# Side-chain changes in a nanobody designed against holo-[acyl-carrier-protein] synthase

The target was holo-[acyl-carrier-protein] synthase from an Actinomycetes bacterium, an enzyme that attaches phosphopantetheine to acyl carrier proteins.

Target sequence: MIIGVGVDLVDLSRFENSLEKNPGLLEKIFHTDERDAAPRTLAGRFAAKEALVKVFGDSKPMRWHDVRVSKDELGKPFIELFDGTAEYARSRGIKNLHLSISHDGNSAIAFLVAEDGA

Starting nanobody (VHH): QVQLQESGGGLVQAGGSLRLSCAASGGTFDKYNFGWFRQAPGKEREFVAASDPNGIFYYYADSVRGRFTISRDNAKNTVYLEMNSLKPEDTAVYYCAANSGGKLPFPNEGSMEFWGQGTQVTVSS

This is the structural model for those sequences.
């Protein structure tokens, strides 16, 4: 059963400008394993983390570094949750997370579906 | 009934690294939560790390966070614990454990249904 969905759209130019204007923002949002990536990739990962907030319906349970967006061997993105954020997601009955990220023009979009794995 | 066998333990100097393996057989590997626990002499067994069957949820004890990494290889039916920046206080017998329920693998050993025999890790100064 679907527990929630989240979608987030990110303007690439505005996101890149934010990173340039705000020293430390890269480190605040992204785990060390995520930071060495192209700006387009970082924007998609940011959209994925924002989509997770929308799945929760509340930003308070999510810590930026408890959420990692990775790629499998085919280059498909997937999401991993750690520690307190993982515990919260499981308390909501979430057992599976399905992520898709797309880029077109000056935009990145992330779509996230949470289900109970019944 | 799944059977678990740990390997990869040994003696290592402080600051060193080891990778433990836990081979699983006799069950449906992709349905189990897996955890690592450890027991130092004269102490209770304590939680180290755990992950879910879908590779989404990861849990670490505060004492190992940032130094240890749990992972799994479904093709080999094997769970790993990569231990970096080892300290003398990491010296213990390390146990692999599994459960098949929908319960979270964290926090306690009481929810684990299957246990390995353990592998010794000794960190010298």
């Amino acid at each position: 059963m679907i527990i929630g969905v989240g979608v987030d759209l990110v303007d690439l130019s505005r996101f890149e400008n934010s990173l340039e204007k705000n020293p430390g923002l890269l480190e605040k949002i992204f785990h060390t394993d995520e930071r060495d990536a192209a700006p387009r990739t970082l924007a998609g990962r940011f959209a994925a983390k924002e989509a997770l907030v929308k799945v929760f319906g509340d930003s308070k349970p999510m810590r930026w570094h408890d959420v990692r967006v990775s790629k499998d061997e085919l280059g498909k993105p997937f999401i991993e949750l750690f520690d307190g954020t993982a515990e919260y997601a499981r308390s909501r009955g979430i057992k599976n997370l399905h992520l898709s990220i797309s880029h077109d023009g000056n935009s990145a979009i992330a779509f996230l579906v949470a289900e109970d794995g019944a | 009934q799944v059977q678990l066998q740990e390997s990869g333990g040994g003696l290592v100097q402080a600051g060193g690294s080891l990778r433990l393996s836990c081979a699983a057989s006799g069950g449906t590997f992709d349905k189990y939560n897996f955890g690592w626990f450890r027991q130092a002499p004269g102490k209770e067994r304590e939680f180290v790390a755990a992950s879910d069957p879908n590779g989404i949820f990861y849990y670490y004890a505060d004492s190992v966070r940032g130094r240890f990494t749990i992972s799994r290889d479904n093709a080999k039916n094997t769970v790993y614990l990569e231990m970096n920046s080892l300290k003398p206080e990491d010296t213990a017998v390390y146990y692999c454990a599994a459960n098949s329920g929908g319960k979270l693998p964290f926090p306690n050993e009481g929810s684990m249904e299957f246990w390995g025999q353990g592998t010794q890790v000794t960190v010298s100064s």

The site comprised two target strands (Ile79–Leu81 and Lys95–Leu97), the intervening helix around Ala86–Ser91, and connecting loops. The starting binder's CDR2 paired backbone to backbone with target Leu81 and Asp83, while its framework residues Tyr60 and Arg65 met target Phe82 and Asp83. Numbering is sequential along each chain and follows no antibody scheme. All structures and binding outcomes were predicted by computation, and none was measured. Each variant was compared with the incumbent, the best design up to that point.

## 1. Asp52Ser/Tyr58Thr

Asp52Ser/Tyr58Thr, in CDR2, ranked far worse than the starting design and was discarded. Binder Asp52 had only grazed target Arg90 and Lys95, whereas Tyr58 had hydrogen-bonded to target Glu80 and lain against Glu80 and Phe82. The variant could not be placed reliably. Losing the aromatic ring was a plausible cause, but the two changes were not separated.

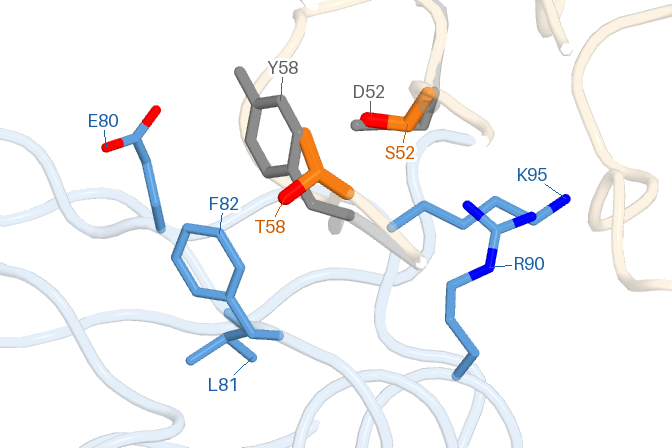
Asp52Ser/Tyr58Thr laid onto the earlier pose, with old side chains in gray, new ones in orange, and target Glu80, Leu81, Phe82, Arg90 and Lys95 in blue. Each close-up shows one of several predicted models, with close polar atoms joined by dashes; the text counts only contacts that most of the models share.

## 2. Phe57Leu

Phe57Leu, in CDR2, was strongly disfavored by the calculation. The binder's phenylalanine had nestled among target Leu81, Ala86, Arg90, Ile94 and Lys95, between helix and strands. Leucine gave no dependable binding arrangement, suggesting that a smaller, nonplanar hydrophobic group filled this hollow inadequately.

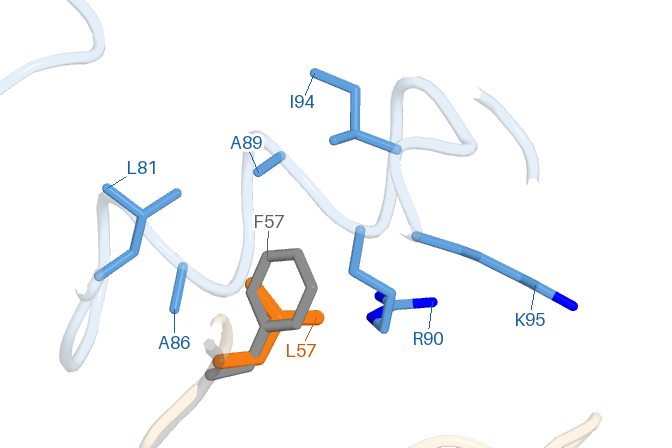
Phe57Leu with target Leu81, Ala86, Ala89, Arg90, Ile94 and Lys95.

## 3. Phe57Val

Phe57Val made the nanobody much less likely to bind, by the model, and no convincing complex emerged. Valine, shorter than leucine and branched near the backbone, presumably could not reach the target surfaces that the ring had covered. Phe57 was retained.

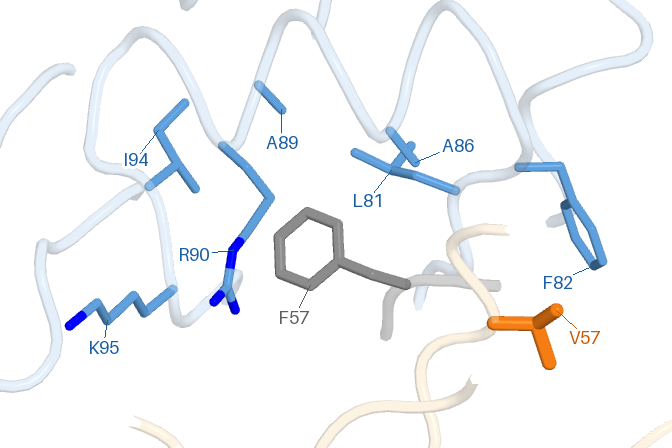
Phe57Val superimposed on the earlier pose, with target Leu81, Phe82, Ala86, Ala89, Arg90, Ile94 and Lys95.

## 4. Tyr59Trp/Pro105Ser

Tyr59Trp/Pro105Ser gave a better predicted binder and became the incumbent. In CDR2, Tyr59 had rested on target Ala86 and Glu87; the broader tryptophan covered Asp83, Ala86 and Arg90, spanning loop and helix. In CDR3, Ser105 brushed target Glu87 where proline had made no lasting contact, and binder Leu104 stopped packing against target Arg90. This comparison alone could not assign the gain to either change.

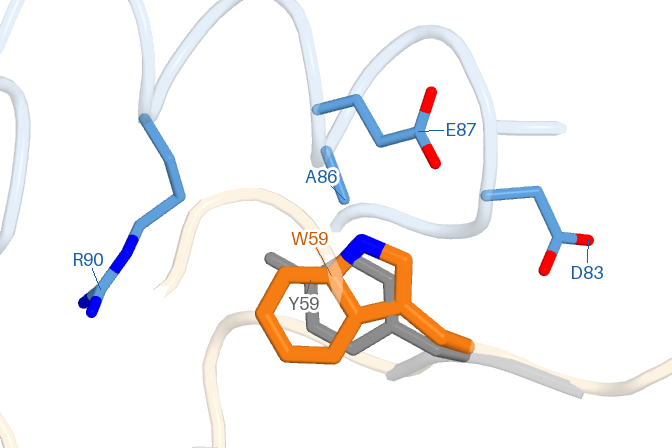
Tyr59Trp with target Asp83, Ala86, Glu87 and Arg90.

## 5. Gly101Arg

Gly101Arg, in CDR3, ranked far below the incumbent. The glycine had marginal contact with target Arg90, and the arginine only skimmed target Lys95. These contacts explained little, although a bulky cation may have been ill suited to two positively charged neighbors.

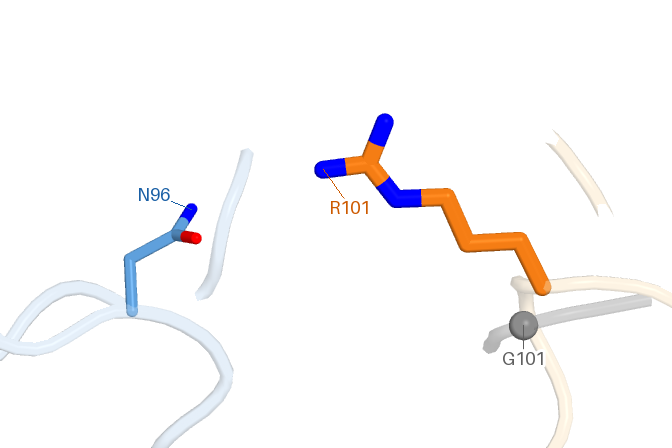
Gly101Arg with target Asn96.

## 6. Phe57Leu/Gly102Leu

With Phe57Leu/Gly102Leu, the design was a much poorer predicted binder and had no well-defined placement. The CDR2 ring was again removed from its hollow, while Gly102 in CDR3 had only lightly touched target Lys95. Phe57Leu had been damaging alone, so the effect of Gly102Leu remained unknown.

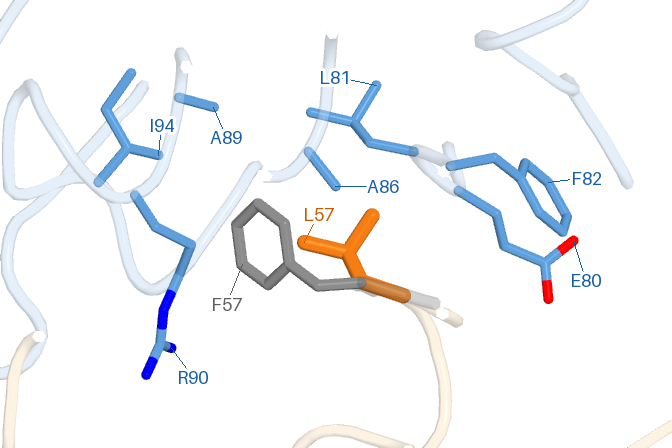
Phe57Leu overlaid on the earlier pose, with target residues including Leu81, Ala86, Ala89, Arg90 and Ile94.

## 7. Gly101Ser

Gly101Ser ranked about the same as the incumbent and was not adopted. Glancing contact with target Arg90 became a backbone hydrogen bond, without evident benefit. This CDR3 position thus appeared to accommodate a small neutral side chain much more readily than arginine.

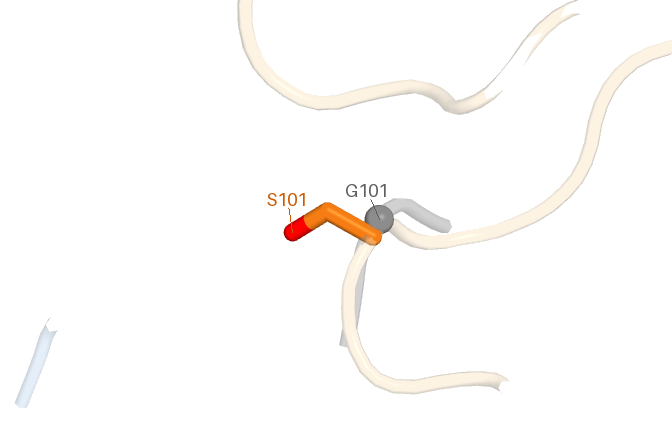
Gly101Ser, with no target residue close enough to draw.

## 8. Tyr58Leu

Tyr58Leu was heavily disfavored, and the calculation found no trustworthy docked structure. Leucine could supply neither the tyrosine's hydrogen bond to target Glu80 nor its flat surface against Glu80 and Phe82. The ring may also have steadied CDR2's backbone pairing with target Leu81 and Asp83, an interpretation consistent with the earlier threonine variant.

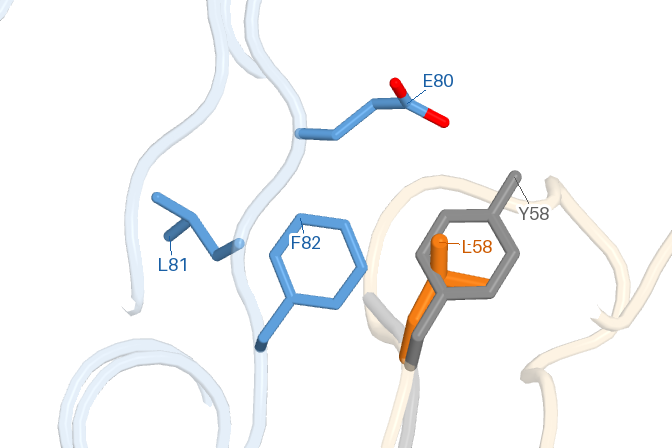
Tyr58Leu with target Glu80, Leu81 and Phe82.

## 9. Asn33Asp

Asn33Asp, in CDR1, made binding more likely, by the model, and was carried forward. Asparagine had scarcely reached target Arg90, whereas aspartate formed a salt bridge with it. Adding a complementary charge at nearly constant size probably accounted for the gain. Elsewhere, binder Ser105 settled against target Glu87, Arg90 and Ser91, while binder Tyr58 lost its hydrogen bond to target Glu80.

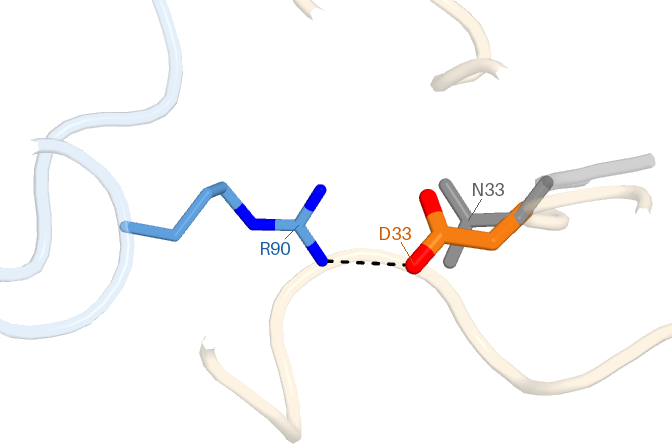
Asn33Asp with target Arg90.

## 10. Pro107Ser

Pro107Ser, in CDR3, ranked far worse. Neither residue contacted the target consistently. However, binder Leu104 lost a backbone hydrogen bond to target Arg90, and binder Ser105 lost its packing against target Glu87 and Arg90, although Tyr58 regained its bond to target Glu80. Proline restricts backbone motion and may have held the preceding loop residues against the helix.

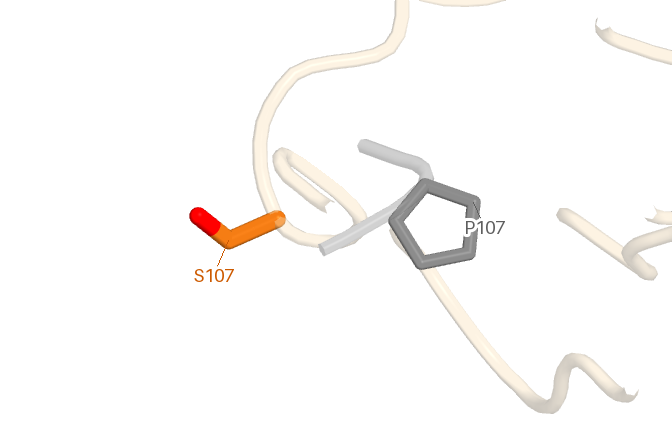
Pro107Ser, with the old binder laid onto the new pose and no target residue near enough to draw.

## 11. Leu104Glu

Leu104Glu, in CDR3, was favored by the calculation and became the incumbent. Both residues made a backbone hydrogen bond to target Arg90. Binder Ile56 gained packing against target Leu97, and Tyr58 recovered its hydrogen bond to target Glu80. The glutamate formed no salt bridge, so its own contacts did not explain the result; longer-range attraction to the site's basic residues was one possibility.

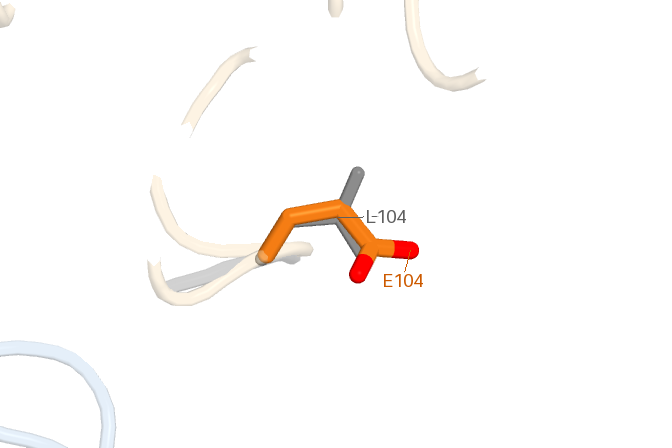
Leu104Glu, with no target residue within drawing range.

## 12. Trp59Tyr

Trp59Tyr produced a poorer predicted binder, and tryptophan was kept. Trp59 had hydrogen-bonded to the backbone of target Asp83 and covered Asp83, Ala86 and Arg90; tyrosine lay only against Ala86 and Glu87. Binder Lys103 gained a backbone hydrogen bond to target Arg90, while Ser105 lost its packing against target Ser91. This reversal isolated position 59 and supported a contribution from tryptophan in variant 4, probably through its larger ring and NH donor.

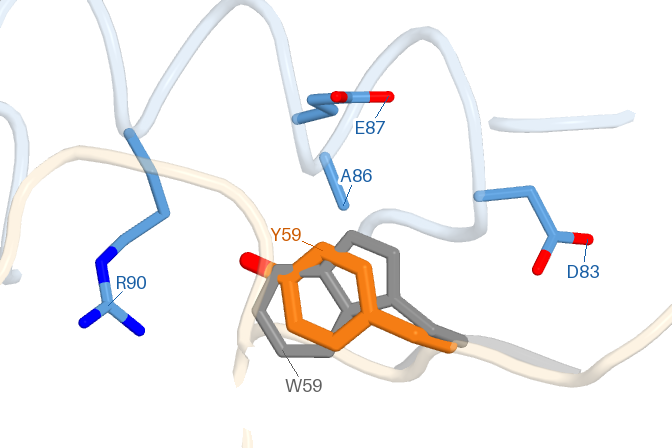
Trp59Tyr with target Asp83, Ala86, Glu87 and Arg90.

## 13. Glu104Lys/Pro107Ser

Glu104Lys/Pro107Ser, both in CDR3, ranked worse. Position 104 exchanged its backbone hydrogen bond to target Arg90 for packing against Ser91. Binder Ser105 and Phe106 no longer rested on target Ser91 and Glu87, respectively. Because Pro107Ser alone had been strongly disfavored, the decline could not be attributed to the charge reversal.

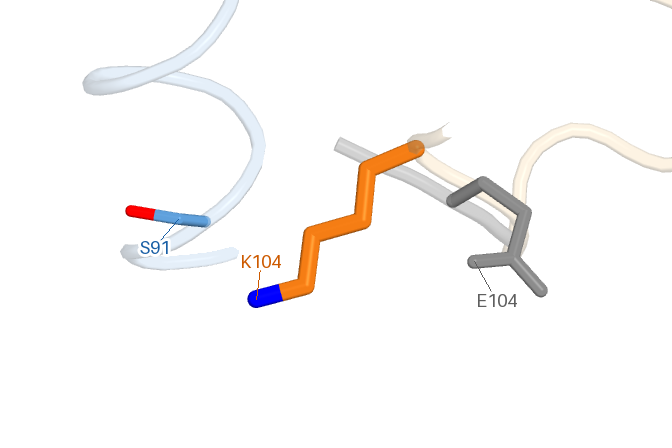
Glu104Lys with target Ser91.

## 14. Asn54Leu

Asn54Leu, in CDR2, left the nanobody far less likely to bind, by the model, with no reliable position on the target. Asparagine had hydrogen-bonded to target Asn96 and the backbone of Lys95. Leucine is similar in size but lacks the amide, so losing these bonds was the likely cause.

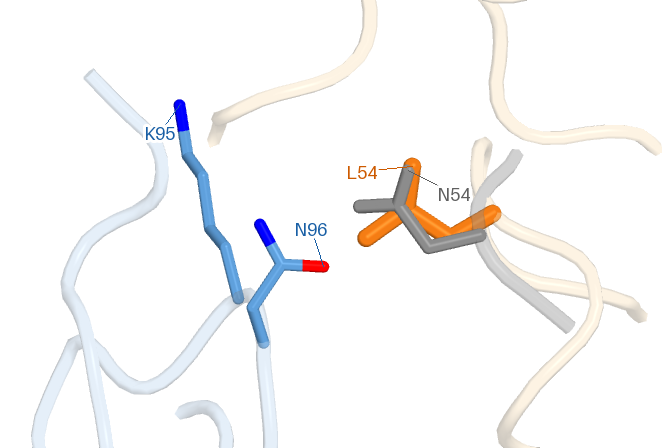
Asn54Leu laid onto the earlier pose, with target Lys95 and Asn96.

## 15. Gly55Thr

Gly55Thr, in CDR2, left the ranking essentially unchanged and was not retained. Both residues made only slight contact with target Glu80, suggesting that there was room for a side chain but little for threonine to engage.

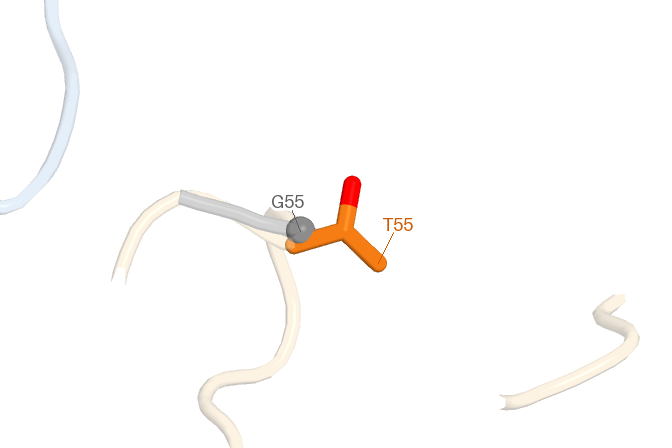
Gly55Thr, with no target residue close enough to show.

## Final design and site preferences

The best design was variant 11, carrying Asn33Asp/Tyr59Trp/Leu104Glu/Pro105Ser. It ranked far better than the starting nanobody, and its interface was predicted with confidence.

Final sequence: QVQLQESGGGLVQAGGSLRLSCAASGGTFDKYDFGWFRQAPGKEREFVAASDPNGIFYWYADSVRGRFTISRDNAKNTVYLEMNSLKPEDTAVYYCAANSGGKESFPNEGSMEFWGQGTQVTVSS

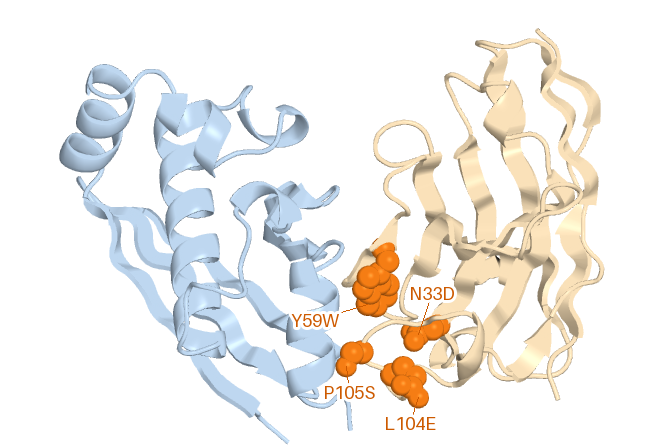
The final complex, with the target in pale blue, the binder in pale orange, and side chains differing from the start as orange spheres.

The predictions favored a binder whose CDR2 paired with the backbone of target Leu81 and Asp83, supported by framework Tyr60 and a salt bridge from binder Arg65 to target Asp83. Within CDR2, they preferred an amide at 54 for target Lys95 and Asn96, phenylalanine at 57 for the hollow between helix and strands, tyrosine at 58 for target Glu80 and Phe82, and tryptophan at 59 across target Asp83, Ala86 and Arg90. Around target Arg90, they favored aspartate at binder position 33 and, for less clear reasons, glutamate at 104.

The changes to avoid, by the model, were aliphatic replacements at binder positions 54, 57 and 58, arginine at 101, and loss of Pro107, which appeared to support CDR3 without itself engaging the target. Small polar residues at 55 and 101 were tolerated but brought no predicted advantage.